Student: The target is the DUF4806 domain-containing protein from Aphidinae, and the binder is a nanobody, each numbered straight along its chain. Target sequence: MDNRSNSAFPQPKLPASLVDLLPINSNKTLYAVESLLQVEGCIKNKEELVKDFLLLKIGNRHNSLNSAVTAIFDLCFERSYASIFSYHGKTKKSFKALGIFQVMQDTLSGRVNSPQDTDTITKVIINILKHAKK
Starting nanobody, the first parent: QVQLVESGGGLVQAGGSLRLSCGASGTSVSNLILGWYRQASGKQRELVASIILDDIIEYADSVKGRFTISRDNAKNTVYLQMNSLKPEDTAVYYCKALDTSNVDGGEYWGQGTQVTVSS

Folding the sequences together gives this model.
Amino acid sequence: MDNRSNSAFPQPKLPASLVDLLPINSNKTLYAVESLLQVEGCIKNKEELVKDFLLLKIGNRHNSLNSAVTAIFDLCFERSYASIFSYHGKTKKSFKALGIFQVMQDTLSGRVNSPQDTDTITKVIINILKHAKK
Amino acid sequence: QVQLVESGGGLVQAGGSLRLSCGASGTSVSNLILGWYRQASGKQRELVASIILDDIIEYADSVKGRFTISRDNAKNTVYLQMNSLKPEDTAVYYCKALDTSNVDGGEYWGQGTQVTVSS
Repeated sequence: MDNRSNSAFPQPKLPASLVDLLPINSNKTLYAVESLLQVEGCIKNKEELVKDFLLLKIGNRHNSLNSAVTAIFDLCFERSYASIFSYHGKTKKSFKALGIFQVMQDTLSGRVNSPQDTDTITKVIINILKHAKK
Repeated sequence: QVQLVESGGGLVQAGGSLRLSCGASGTSVSNLILGWYRQASGKQRELVASIILDDIIEYADSVKGRFTISRDNAKNTVYLQMNSLKPEDTAVYYCKALDTSNVDGGEYWGQGTQVTVSS
């Protein structure tokens, strides 16, 4: 099946969609994604589009929460760019405050059965951010 | 620092047209995510239209097909062409810019321009 064989779909002018901006690799793509997620009246539709894309891409292949978090992170961000963040934002830009992080958490919610699982997500993200290289 | 100046507001009869301009200074509009917002008396400020990057444009449902946002990089200006105006379009219109050249480059607003659509 050719998922983009029809040039008239998805749109006549072929504007970039939210998922075409991933992985985030620059300030421009970061702010573009965050702005699109915050558009009033559309916010749920755009978040759902990103969530559906992430669920499709990770499928059922990840048998641990750590692996799933890592895969979703790499779908959303280039690691070299991610060096601009810290989780809490004390010394760098806050990762925790990002709209796309909320979408990543929503995507992972089917794998969360306890507060310890939520803690695992946070720890994996913190570790990835600590080791991000520009 | 980024500065934004709106112009082109005024009084117009229903069915008429206006073109709003927002001149930017301090950086190129190519480094900005740009939008128009409006605030009617007693209501919350709402998005009207935005240009996100060169080819991502969003419109509020209430203005689709009537309003067009565009950008002129040579004039460092963003425009809102407003056609088929209705009394419910009456509001103060604000230009907003998000500076993408810095991680914390900031959010900037113009002073606003009044648009009044009479029946």
Every verdict on binding here comes from computed models of the interface, not from laboratory measurement. For the first trial, what would you expect I52F in CDR2 with D99G in CDR3 to do to the strength of binding?

Tutor: Probably weaken it, and by a large margin in the prediction. In the parent, binder I52 packs against target A32 and L36, while D99 only grazes target Y31. With both substitutions in place, the model no longer settles on a definite arrangement, so there are no new contacts to read. Phenylalanine is bulkier than isoleucine and may not fit against that helix surface, but D99G changes too, so the blame can't be assigned. The parent stays as it was.

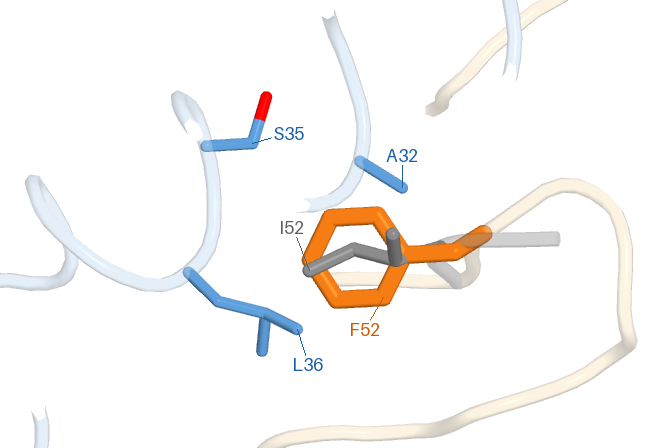
I52F laid onto the earlier design's pose, near target A32, S35 and L36, with the old side chain gray, the new one orange and the target's residues blue. Throughout, dashed lines are the polar contacts of just the one model drawn; the text counts only contacts that most of the models share.

Student: Next, E58D in CDR2 and V103L in CDR3, on the same parent. Does the pair make the binder stick better to the target?

Tutor: No, it is predicted to make binding much worse. Binder E58 packs on target L36 and forms a salt bridge with target K46. V103 packs on target I84 and K93, and its backbone hydrogen-bonds to Y31 and K93. The double variant gives no trustworthy pose, so the fate of those contacts is unknown. Aspartate keeps the charge but is shorter, so it may cover L36 less well. V103L could equally be the culprit, and neither substitution is kept.

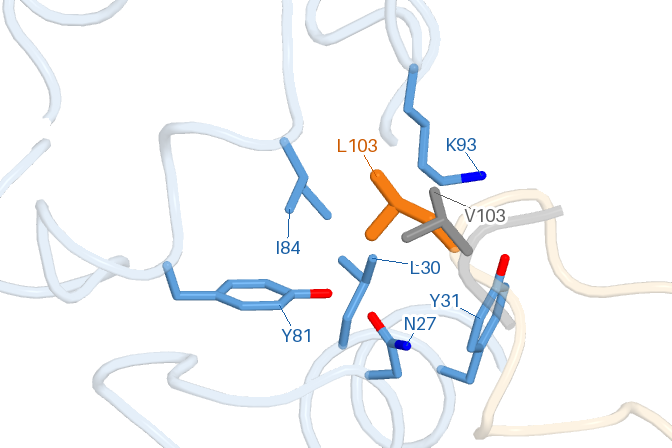
V103L laid onto the earlier design's pose, near target N27, L30, Y31, Y81, I84 and K93.

Student: Then I56M with E58D, both in CDR2. Is that variant an improvement over the parent?

Tutor: No, the prediction makes it a big step backward. Binder I56 sits in a nonpolar patch made by target A16, L21 and L36, next to E58 with its hold on L36 and K46. Again the model loses a definite pose. Methionine is still nonpolar but more flexible than isoleucine, which may suit a packed spot less well. E58D has now been present in two failures, each time with a partner, so it is under suspicion without being isolated. The parent is unchanged.

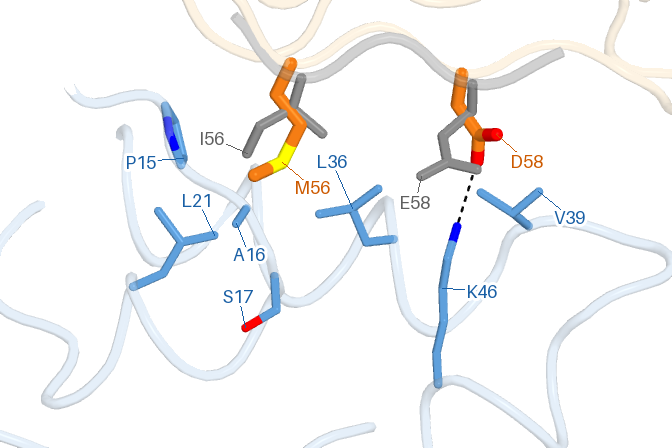
I56M and E58D in CDR2, near target P15, A16, S17, L21, L36, V39 and K46.

Student: Now two substitutions in CDR3, N102T and D104E. Is this variant predicted to bind the target more strongly?

Tutor: Yes, it appears to bind more strongly, by a plain margin in the prediction. Position 102 changes little: N102 lightly touches target N27 and Y31, and so does T102. At 104, the aspartate only brushes Y31, whereas with glutamate the binder's backbone hydrogen-bonds to Y31. That new bond may help, though the trial doesn't separate the two substitutions. Both carry forward, so the parent now has T102 and E104.

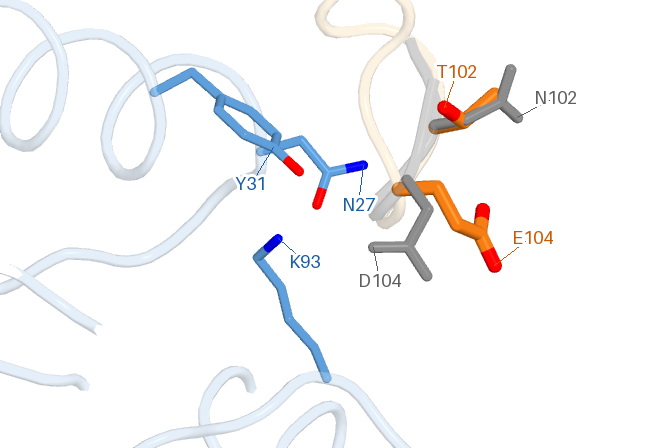
N102T and D104E in CDR3, near target N27, Y31 and K93.

Student: With that parent, what would you expect E104D plus G106P, again in CDR3, to do to binding strength?

Tutor: Probably nothing much; the two designs are predicted to be about level. E104D undoes one of the substitutions just gained, and the backbone hydrogen bond to target Y31 goes with it, leaving D104 a light touch. Binder V103 also stops packing on K93. Position 106 has no steady target contact as glycine or as proline. The contacts don't explain why these losses cost so little. Perhaps the bond at 104 matters less than it seemed, or G106P compensates. The parent keeps E104 and G106.

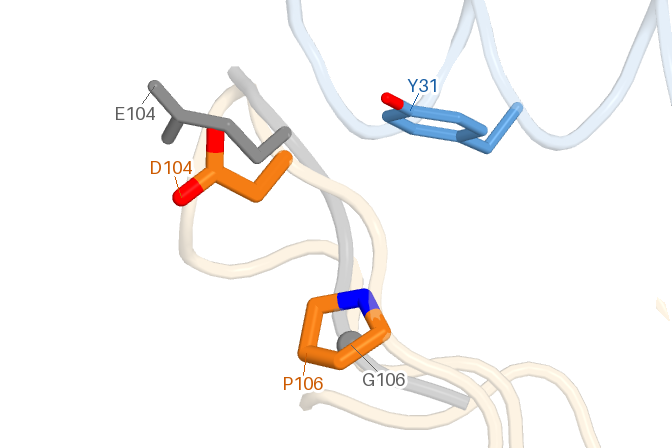
E104D and G106P in CDR3, near target Y31.

Student: Consider I33F in CDR1 together with G105V in CDR3. Does that make the binder stick better?

Tutor: No, it is predicted to make binding far worse. Binder I33 packs on target Y31 and A32, and the backbone of G105 hydrogen-bonds to Y31. Once both are changed, the model offers no reliable pose. Valine brings a side chain to a place where glycine has none, and that may crowd the loop near Y31. The larger ring at 33 is an equally open suspect. Neither is carried forward.

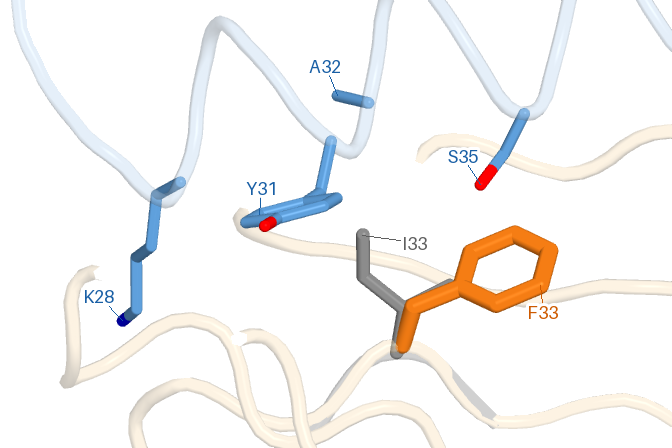
I33F laid onto the earlier design's pose, near target K28, Y31, A32 and S35.

Student: Next, N31D in CDR1 and E107D in CDR3. Is that variant an improvement over the parent?

Tutor: No, it's on par in the prediction. N31 has no steady contact with the target, while D31 forms a salt bridge with target K28. The opposite charges explain the new contact, but it brings no visible gain, perhaps because a salt bridge exposed to water often adds little. Position 107 touches nothing on the target before or after. The parent stays.

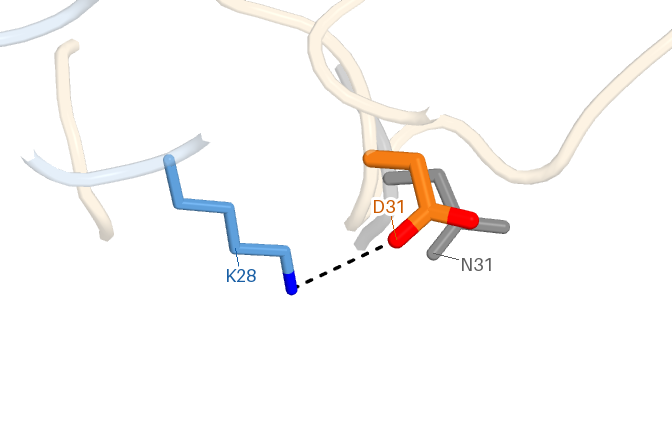
N31D in CDR1, near target K28.

Student: What about S30D and N31D, side by side in CDR1? Is this variant predicted to bind more strongly?

Tutor: No, it appears comparable in the predictions. The backbone of binder residue 30 hydrogen-bonds to target K28 whether the residue is serine or aspartate, and D31 again makes its salt bridge with K28. Extra negative charge beside this lysine seems tolerated, not rewarded. The parent keeps S30 and N31.

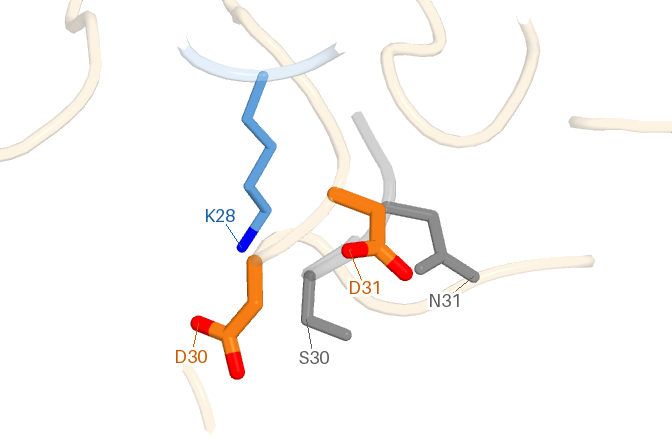
S30D and N31D in CDR1, near target K28.

Student: Back to CDR3, with T102L and E104Y. What would you expect them to do to the strength of binding?

Tutor: Probably weaken it, with a large predicted drop. In the parent, T102 only skims target N27 and Y31, and the backbone of E104 hydrogen-bonds to Y31. The variant has no dependable pose, so what replaces these contacts can't be said. Both new side chains are larger and less polar than the old, which may disturb the loop, but the trial doesn't tell which matters. The parent is retained.

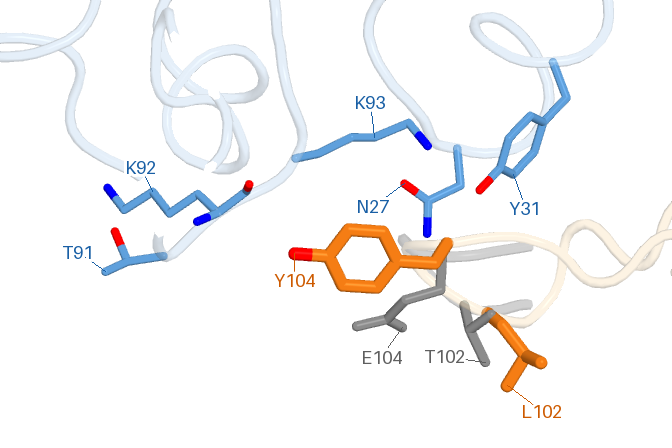
T102L and E104Y in CDR3, near target N27, Y31, T91, K92 and K93.

Student: Now V103Q with G105M, also in CDR3. Does the pair make the binder stick better to the target?

Tutor: No, binding is predicted to get much worse. Binder V103 packs on target I84 and K93, and the backbones of V103 and G105 both hydrogen-bond to Y31. The changed design yields no settled pose. Glutamine is polar where valine offers a nonpolar surface to I84, a plausible cost. Still, G105 has also been replaced, as it was in the failed trial with I33F, so the cause stays shared. Neither substitution is kept.

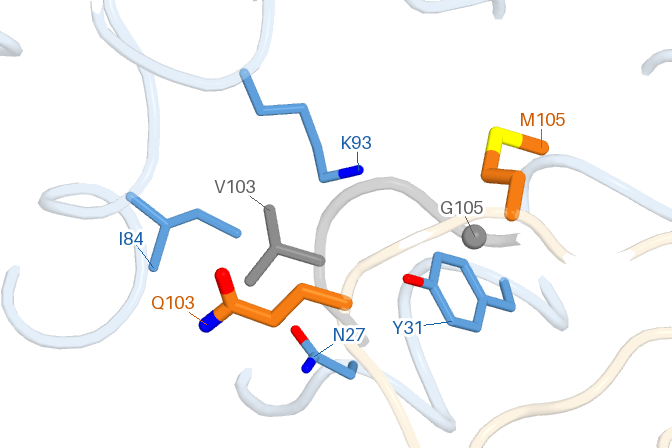
V103Q and G105M in CDR3, near target N27, Y31, I84 and K93.

Student: Then I52L in CDR2 and T102V in CDR3. Is the variant an improvement over the parent?

Tutor: No, it's a large step backward in the prediction. Binder I52 packs on target A32 and L36, and T102 makes only light contact with N27 and Y31. The pose becomes uncertain once more. Leucine is as nonpolar as isoleucine but differently branched, so the fit at 52 may depend on shape as well as greasiness. T102V swaps a polar side chain for a nonpolar one of similar size, and its share is unknown. The parent stands.

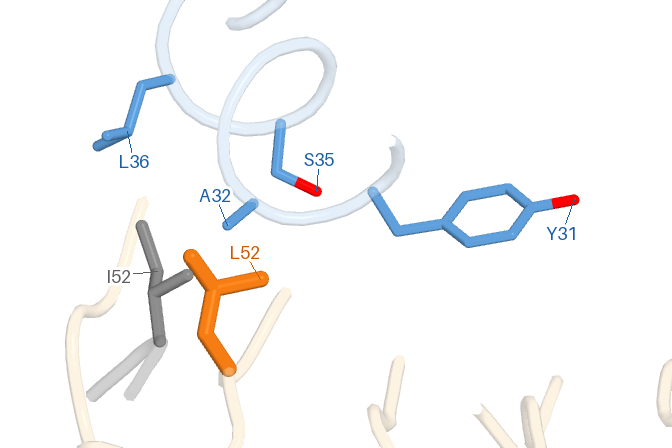
I52L in CDR2, near target Y31, A32, S35 and L36.

Student: Two more CDR3 substitutions, L98I and T100F. Is this variant predicted to bind the target more strongly?

Tutor: Yes, it appears to bind more strongly, a plain gain in the prediction. Binder residue 98 packs on target Y31 as leucine or as isoleucine. At 100, threonine packs on K28 and Y31, and phenylalanine covers those two and N27 as well. The backbone hydrogen bond from S30 to K28 disappears, evidently without spoiling the result. The wider aromatic surface at 100 is the likelier source of the gain, though L98I came along with it. Both carry forward, so the parent now has I98 and F100.

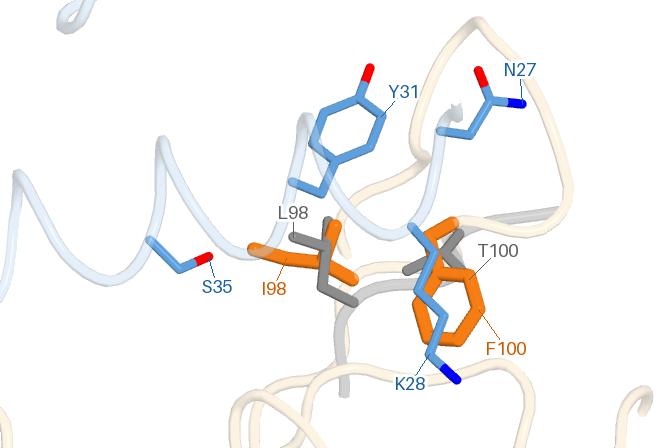
L98I and T100F in CDR3, near target N27, K28, Y31 and S35.

Student: On that parent, what would you expect I33V in CDR1 with G105V in CDR3 to do to binding strength?

Tutor: Probably weaken it, and heavily, by the prediction. Binder I33 packs on target Y31 and A32, and G105 provides a backbone hydrogen bond to Y31. No firm pose survives the pair. Valine at 33 is smaller than isoleucine and may leave the contact underfilled, but G105V was also present in the earlier failure with I33F. Either position could be responsible, and the parent keeps I33 and G105.

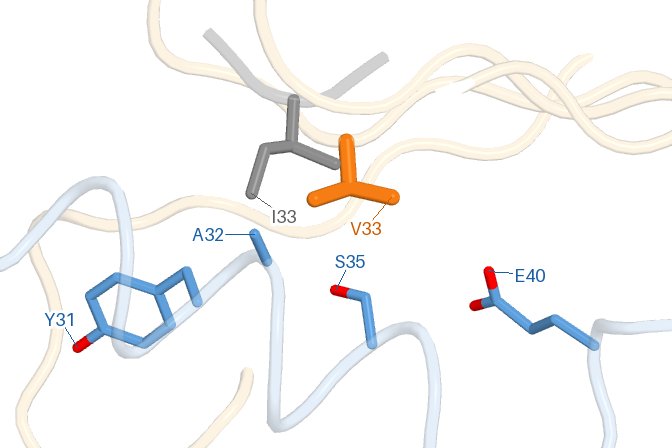
I33V in CDR1, near target Y31, A32, S35 and E40.

Student: Next, E58G in CDR2 and S101D in CDR3. Does that make the binder stick better?

Tutor: No, it is predicted to make binding far worse. This time there is a pose to read, though it shifts. Binder E58 packs on target L36 and pairs with K46; G58 loses both and only brushes V39. Nearby I56 trades its packing on A16 for P15. Residue 101 lightly touches N27 before and after. Glycine has no side chain to cover L36, which probably accounts for much of the loss, though S101D isn't cleared. The parent is unchanged.

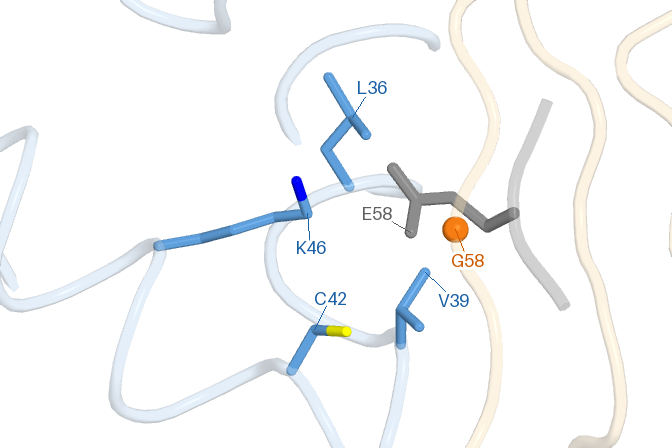
E58G in CDR2, near target L36, V39, C42 and K46.

Student: And E58L in CDR2 with G106P in CDR3: is that variant an improvement over the parent?

Tutor: Yes, an improvement, predicted by a plain margin. L58 gives up the salt bridge with target K46 but keeps its packing on L36 and adds V39. I56 loses its contact with A16. P106, like G106, has no steady contact with the target. A nonpolar side chain plausibly suits L36 and V39 better than a charged one, though G106P may contribute through the loop itself. Both are carried forward.

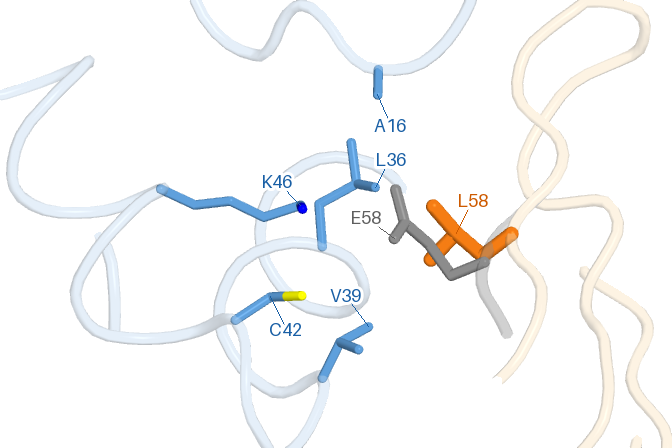
E58L in CDR2, near target A16, L36, V39, C42 and K46.

Student: Which design is the overall best, then?

Tutor: The one just made. It carries E58L, L98I, T100F, N102T, D104E and G106P, and is predicted to bind far better than the starting nanobody. Final sequence: QVQLVESGGGLVQAGGSLRLSCGASGTSVSNLILGWYRQASGKQRELVASIILDDIILYADSVKGRFTISRDNAKNTVYLQMNSLKPEDTAVYYCKAIDFSTVEGPEYWGQGTQVTVSS

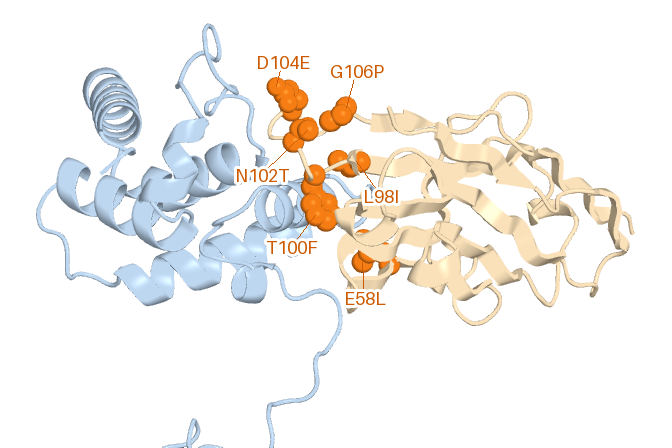
The whole final complex, with the target pale blue, the binder pale orange and the side chains that differ from the start shown as orange spheres.

Student: What does this target want from a binder?

Tutor: The predictions favor a nonpolar surface laid over the target's helix around Y31, A32 and L36, and the neighboring V39. In the binder, I33, I52 and I56 supply much of it. Every replacement tried there, even a nonpolar one, came with a large predicted loss, but always alongside a second substitution, so keeping isoleucine is the cautious choice. L47 and L53 also pack here and were never varied.

Position 58 favors a side chain that is both nonpolar and long enough to cover L36 and V39. Leucine did well there, while aspartate and glycine appeared only in failures.

In CDR3, a large aromatic at 100 looks favorable against N27, K28 and Y31, with a nonpolar residue at 98 beside it. V103 is best left alone, since it packs on I84 and K93. G105 is too: each design that gave it a side chain fared far worse, though never with that change alone. Threonine at 102 and glutamate at 104 are reasonable, but their separate value is unsettled.

Avoid counting on added charge: aspartates near K28 gained a salt bridge without a predicted benefit, and the salt bridge to K46 proved dispensable once leucine took its place.